# Side-chain replacements in a minibinder against a phosphotyrosine protein phosphatase

The target was a phosphotyrosine protein phosphatase from Pseudomonadota.

Target sequence: MKRVLFVCSQNKLRSPTAEQVFSTWPGVEADSAGTNHDAENPLTGELVEWAQIIFVMERTHRNKLSKRFKRHLKARVICLNIPDDYTFMDPALIVLLKARVGPHLI

Starting binder sequence: SQDEKDARIIKKYRKKVEDLLEKAKNLLKEFGLEGDKKLKHALKKLQKMYKNIKKIIKGGFMEKKDVIKLLEKAIEMIKELIEEIKKKAQ

The two are predicted to dock like this:
Amino acid sequence: MKRVLFVCSQNKLRSPTAEQVFSTWPGVEADSAGTNHDAENPLTGELVEWAQIIFVMERTHRNKLSKRFKRHLKARVICLNIPDDYTFMDPALIVLLKARVGPHLI
Amino acid sequence: SQDEKDARIIKKYRKKVEDLLEKAKNLLKEFGLEGDKKLKHALKKLQKMYKNIKKIIKGGFMEKKDVIKLLEKAIEMIKELIEEIKKKAQ
Repeated sequence: MKRVLFVCSQNKLRSPTAEQVFSTWPGVEADSAGTNHDAENPLTGELVEWAQIIFVMERTHRNKLSKRFKRHLKARVICLNIPDDYTFMDPALIVLLKARVGPHLI
Repeated sequence: SQDEKDARIIKKYRKKVEDLLEKAKNLLKEFGLEGDKKLKHALKKLQKMYKNIKKIIKGGFMEKKDVIKLLEKAIEMIKELIEEIKKKAQ
């Protein structure tokens, strides 16, 4: 079972879409969070420690993760470079997520 | 019709998810495990998953047959959490 965390700013659109998509994949346990304090599920040290792989949508998310959670961060962090241009469960976003996340979950 | 059958299944499974989430929450209280960070995180994640499934249903973002599969997965995961809570209490 791979524990995978998806991170964007608000945890409303991109990271919850990723969580829903990959939660149904065999051997994957997915969660999502936001770097902003007012996010739907704000990122915590416990979530960072729980994850074996962390997928961030943009480099600014990686920078915030590295700065704020340095002592908790043991997981590999992968930046997907997916901009804030998509709605929740957007078909174009789902295709992109499968293409960019899928190879890391093999 | 198949669409009417799928709508009834979705309604049934939503109620089942809600009942199972409430059961998991009540068992944590009953067994004094609300302070267990791992179990608490697992419950919070499943509550969020269900919240997102409700958004999918409301928005029409997914075909009913696929919504049913998501709900079945959620039911399975909540049942597993309930068993984990019971094991921890032993």

All structures and outcomes described here were predicted by computation, and none was tested in the laboratory.

1. The first candidate, K45Q, was predicted to bind less strongly than the running best, which was still the starting design. Lys45, on the binder's second helix, had lain against target Glu29 and Asp31 and formed a salt bridge with Glu29. With glutamine, the binder could not be placed on the target with confidence. Glutamine is polar but neutral, so the loss of a positive charge beside two carboxylates was the likely cause. Lys45 stayed.

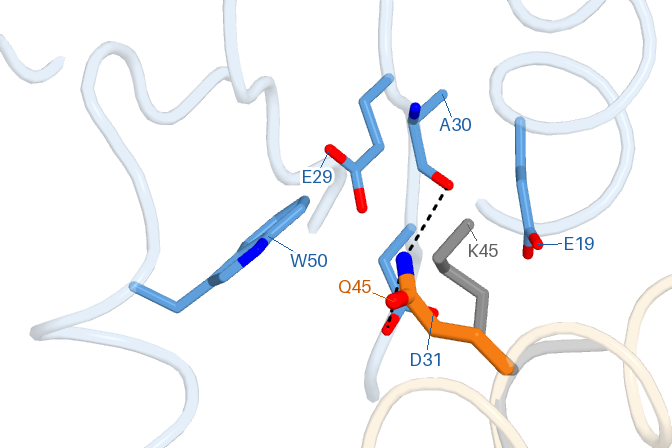
K45Q is shown near target Glu19, Glu29, Asp31 and Trp50, with the old side chain in gray, the new one in orange and target residues in blue. Each close-up shows one of several predicted models, with close polar atoms joined by dashes; a bond that most other predictions lack is treated as absent in the text.

2. The K48N candidate was modelled as a better binder than the running best. Lys48, on the binder's second helix, had formed salt bridges with target Glu19 and Asp31 and a hydrogen bond to the backbone of Ser32, whereas Asn48 simply rested against target Glu40. The binder shifted, however: its Lys45 took over the bridges to Glu19 and Asp31, its Lys38 paired with target Glu46, and its His41 let go of target Asp31, Leu47 and Trp50. The gain probably came from this rearrangement. K48N was carried forward.

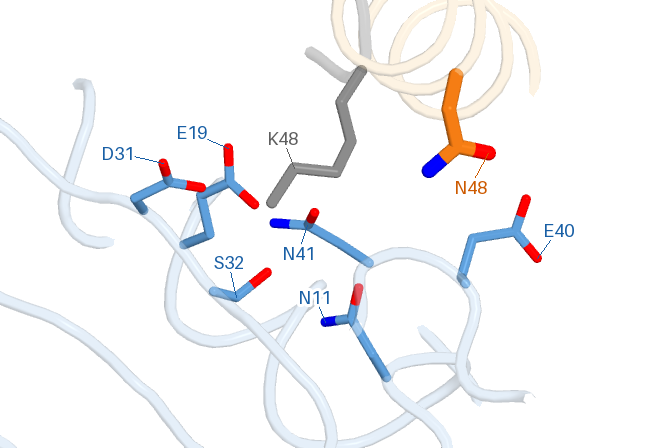
K48N is shown with target Glu19, Asp31, Ser32 and Glu40.

3. Against the running best, K45Y was predicted to make a far poorer binder. The binder's Lys45 had been bridging target Glu19 and Asp31, and tyrosine left no reliable bound arrangement. A bulky, uncharged ring presumably could not stand in for a flexible cation between two acids. The replacement was dropped.

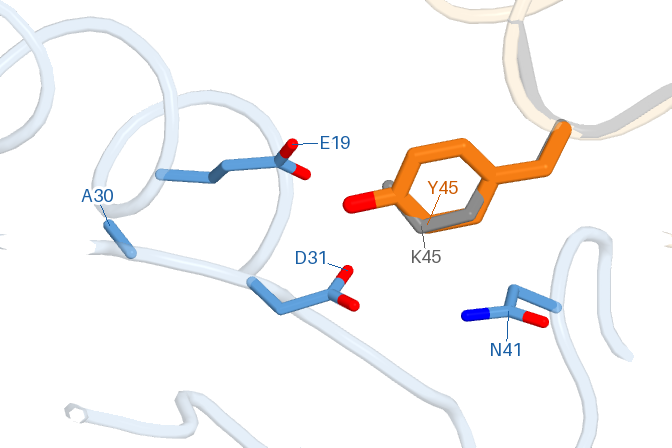
K45Y is laid onto the earlier design's pose, beside target Glu19, Asp31 and Asn41.

4. Next came M49K, and predicted affinity for the target improved greatly. Met49, on the binder's second helix, had only grazed target Gln20, while Lys49 formed a salt bridge with target Glu19. The binder's Lys45 gave up its own bridge to Glu19, and its Met62 lost contact with target Val21. Turning a nearly idle side chain into a second cation at the acidic patch apparently outweighed those losses. M49K joined K48N in the running best.

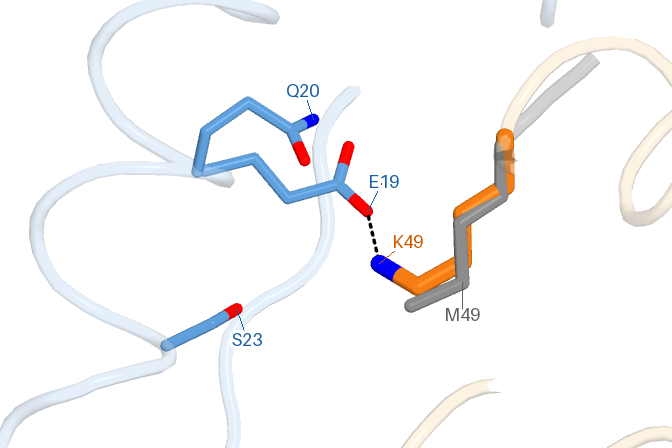
M49K is shown with target Glu19, Gln20 and Ser23.

5. Following M62W, computed binding to the target was sharply reduced. Met62, in the loop between the binder's second and third helices, had nestled against target Met89. The tryptophan candidate had no dependable placement, so its contacts could not be read. The large, rigid indole may not have fitted where a pliable methionine did. Met62 was retained.

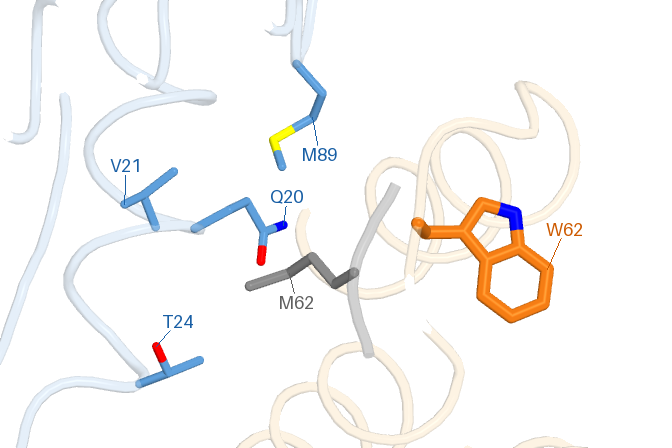
M62W is shown with target Gln20, Val21, Thr24 and Met89.

6. Introduced into the binder, K49H severely compromised predicted affinity. The binder's His49 still reached target Glu19, but through a hydrogen bond where lysine had made a salt bridge. Histidine is shorter and mostly uncharged at neutral pH, which suggested that this site needed a full positive charge as well as a polar contact. Lys49 remained.

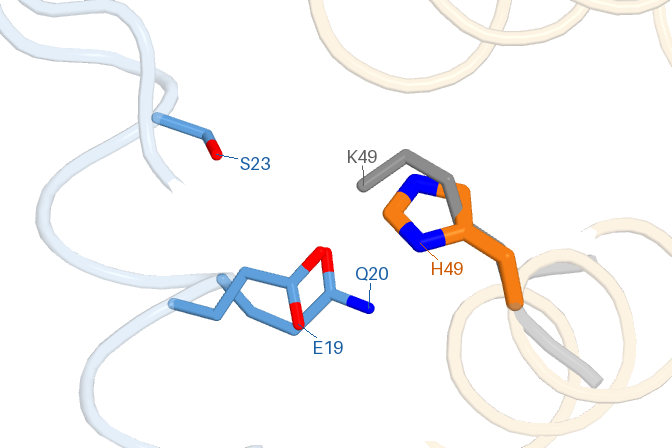
K49H is shown beside target Glu19, Gln20 and Ser23.

7. When K69I was assessed, the candidate was predicted to bind more strongly than the running best. On the binder's third helix, both the old lysine and the new isoleucine leaned on target Thr24, so the contacts alone did not explain the gain. Isoleucine may have offered the threonine's methyl group a firmer nonpolar surface. K69I was carried forward with K48N/M49K.

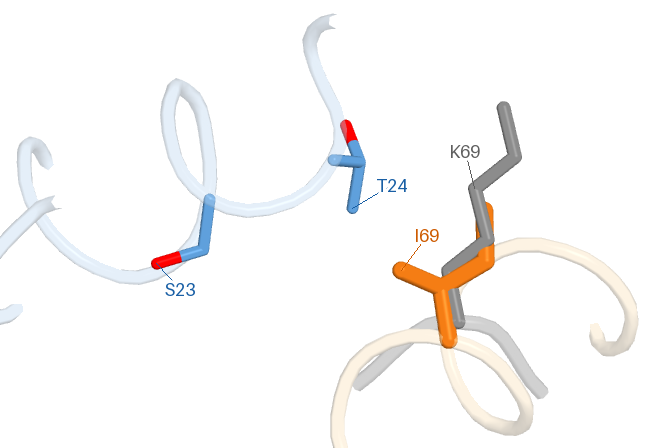
K69I is shown with target Ser23 and Thr24.

8. The K45R candidate was computed to be a better binder than the running best. By this stage, the binder's Lys45 had a salt bridge with target Asp31 and touched target Asn41. Arg45 kept both, added a bridge to target Glu19, and hydrogen-bonded to both the backbone and the side chain of target Ser32. Arginine spreads its charge over a broad group with several hydrogen-bond donors, which probably let it serve all these partners at once. The running best became K45R/K48N/M49K/K69I.

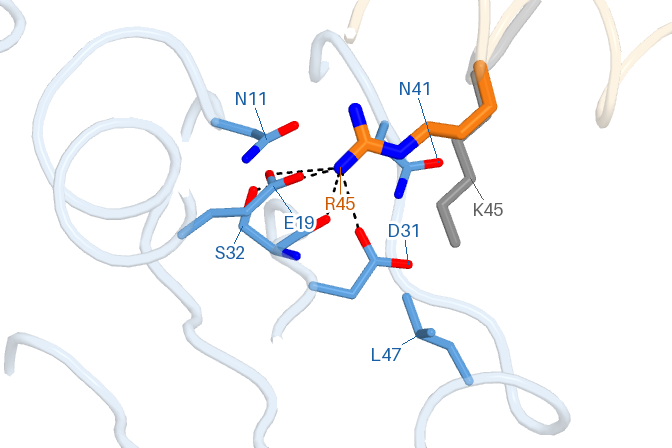
K45R is shown with target Glu19, Asp31, Ser32 and Asn41.

9. Compared with the running best, I69S was predicted to leave a much poorer binder. The binder's Ile69 had sat against target Thr24, but Ser69 made no lasting contact. On the second helix, binder Arg45 lost its bridge to target Glu19 and its bond to the Ser32 backbone. Binder Asn48 traded packing against target Glu40 for a bond to that residue's backbone, and binder Lys38 gained packing against target Glu46. A larger side chain at position 69 thus seemed to steady the wider interface. Ile69 was kept.

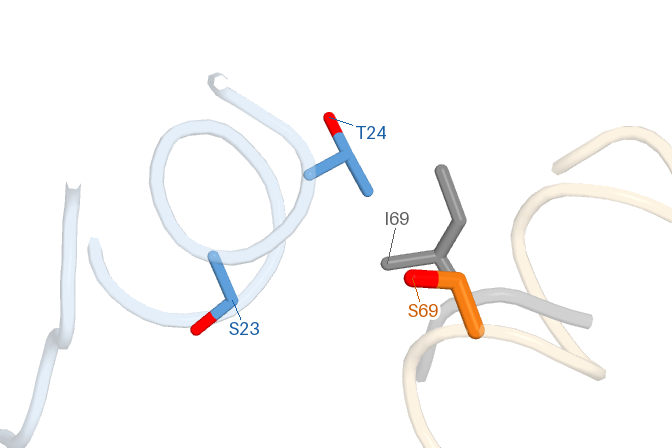
I69S is shown beside target Ser23 and Thr24.

10. With I56S, predicted affinity for the target was roughly maintained. Ile56, on the binder's second helix, had touched target Gln20, Phe88 and Met89. Ser56 instead made a hydrogen bond to Gln20, while binder Met62 lost its contact with that glutamine. The new polar bond may have offset the lost packing. With no clear gain, the running best kept Ile56.

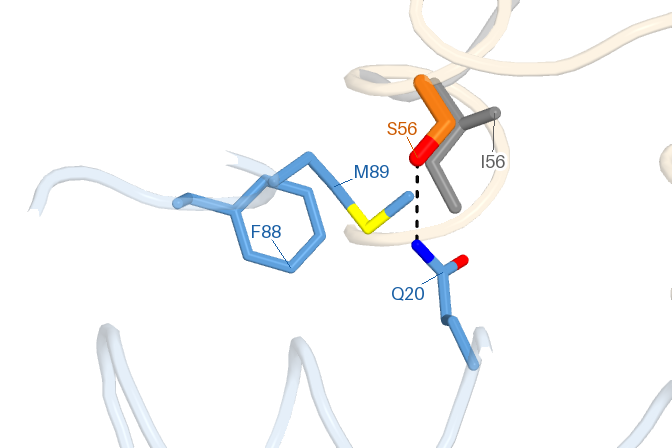
I56S is shown with target Gln20, Phe88 and Met89.

11. After N48D, modelled binding to the target fell steeply. The binder's Asn48 had rested against target Glu40, and with aspartate no convincing complex emerged. The two side chains are almost the same size, so the likely cause was repulsion between the new negative charge and Glu40, on an already acidic surface. Asn48 stayed.

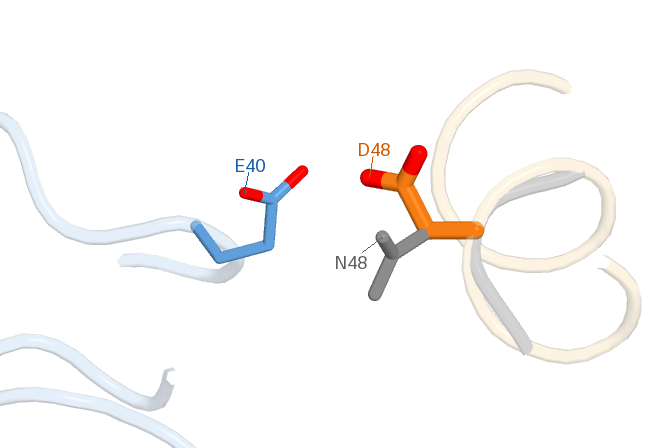
N48D is laid onto the earlier design's pose, next to target Glu40.

12. The replacement K51G left expected affinity about the same. Lys51, on the binder's second helix, had formed a salt bridge with target Glu40. Gly51 had no persistent contact with the target, but binder Asn48 picked up a hydrogen bond to Glu40. Either that bond compensated, or the original bridge had contributed little. The running best was unchanged.

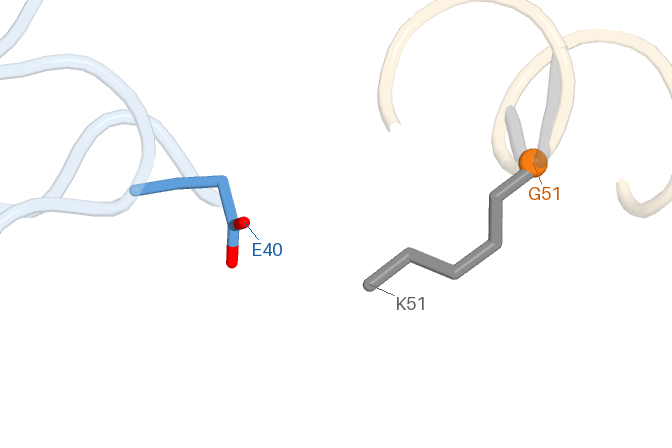
K51G is shown with target Glu40.

13. On assessment, the N52H candidate was predicted to bind far less strongly than the running best. Asn52, on the binder's second helix, had lain against target Phe88. His52 instead touched target Pro16 and hydrogen-bonded to target Glu40, and the bridge from binder Lys38 to target Glu46 disappeared. The larger ring may have disturbed the seating of the helix by more than its new contacts could repay. N52H was set aside.

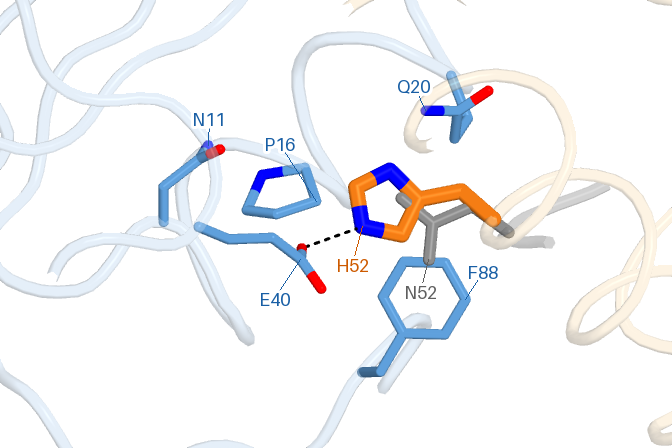
N52H is shown with target Pro16, Glu40 and Phe88.

14. The R45N candidate was modelled as a worse binder than the running best. The binder's Asn45 still touched target Asn41, but arginine's bridges to target Glu19 and Asp31 and its bonds to Ser32 were gone. Binder Asn48 also lost its packing against target Glu40, as did binder Met62 against target Gln20. Like glutamine and tyrosine before it, asparagine pointed to a need for positive charge here. Arg45 was retained.

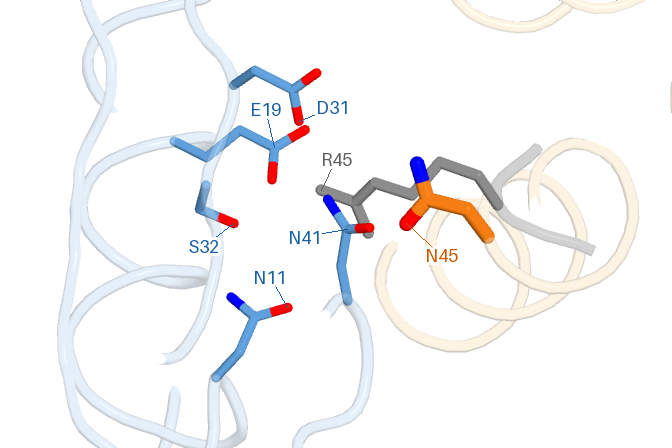
R45N is shown beside target Glu19, Asp31, Ser32 and Asn41.

15. Against the running best, F61K was predicted to leave binding essentially unchanged. Phe61, in the binder's loop, had contacted target Phe88 and Met89, and Lys61 kept only Met89. Its neighbour Met62 moved from target Met89 to target Thr24. Lysine's hydrocarbon stem may have supplied enough packing to make the aromatic ring dispensable. The running best kept Phe61.

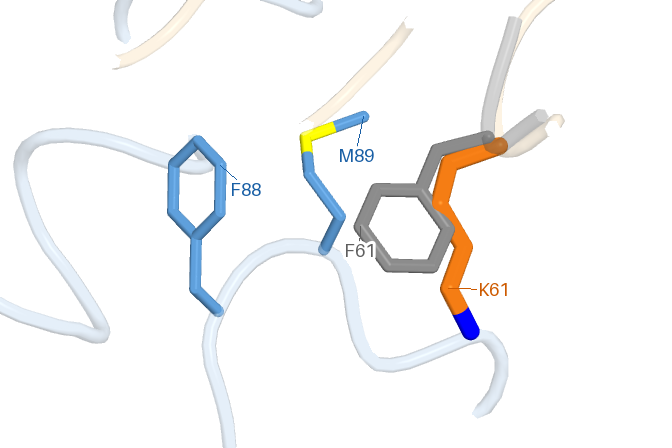
F61K is shown with target Phe88 and Met89.

16. Then came N52S, and predicted affinity for the target worsened. Where the binder's Asn52 had packed against target Phe88, Ser52 only brushed Phe88 and Gln20. Binder Asn48 also exchanged its packing against target Glu40 for a hydrogen bond. Taken with the histidine result, this suggested a position sensitive to size, with serine too small and histidine too large. Asn52 remained.

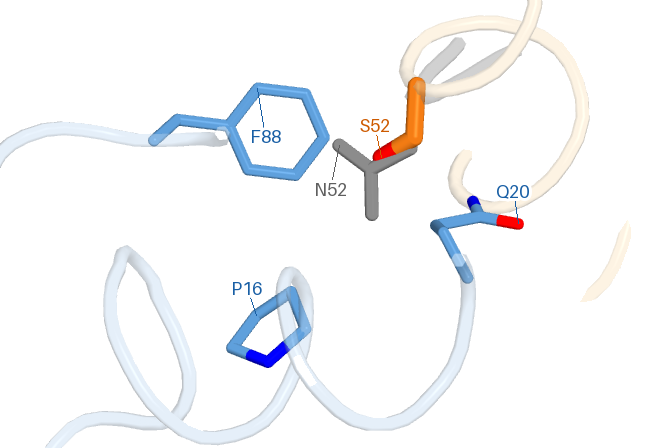
N52S is shown with target Pro16, Gln20 and Phe88.

17. Following K49G, computed binding to the target was greatly reduced. In the running best, Lys49 bridged both target Glu19 and Asp31, and with glycine the binder found no trustworthy position. As with histidine, the missing charge was the probable cause, and glycine may also have loosened the helix. Lys49 was kept.

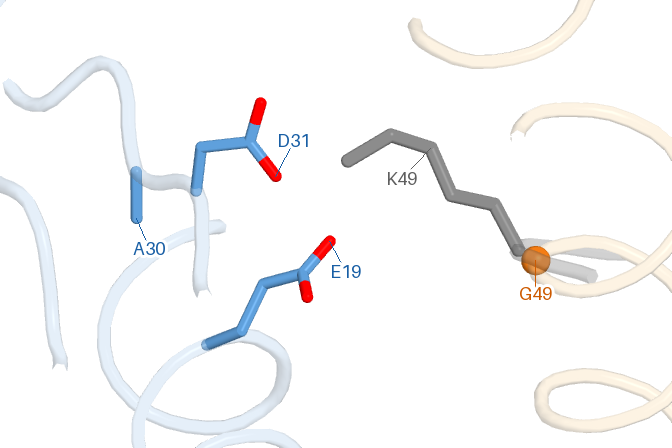
K49G is laid onto the earlier design's pose, near target Glu19, Ala30 and Asp31.

The best design overall was K45R/K48N/M49K/K69I. It was predicted to bind far better than the starting design, and its interface was modelled with confidence.

Final binder sequence: SQDEKDARIIKKYRKKVEDLLEKAKNLLKEFGLEGDKKLKHALKRLQNKYKNIKKIIKGGFMEKKDVIILLEKAIEMIKELIEEIKKKAQ

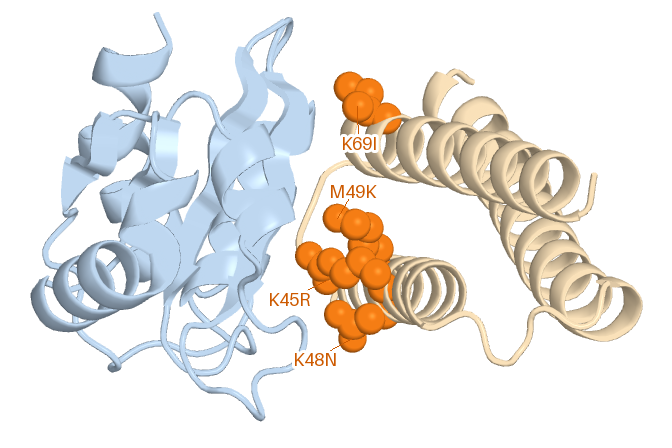
The whole final complex is shown with the target in pale blue, the binder in pale orange and the side chains that differ from the start as orange spheres.

For this target, the predictions above all favored two long, positively charged side chains facing the acidic patch at Glu19 and Asp31. Arginine did best at binder position 45, where it also engaged target Ser32, and lysine did best at position 49. Every neutral alternative tried at either position fared worse. Charge was not useful everywhere, though: at binder position 48, beside target Glu40, neutral asparagine was preferred to lysine and strongly preferred to aspartate.

Around that charged centre, the predictions favored side chains that fitted their neighbours: asparagine at binder position 52 against target Phe88, methionine at 62 against target Met89, and isoleucine at 69 against target Thr24. They argued against histidine or serine at 52, tryptophan at 62 and serine at 69. Binder positions 51, 56 and 61 also touched the target, but each tolerated the one replacement tried there, which made them the likeliest places to vary without losing predicted affinity.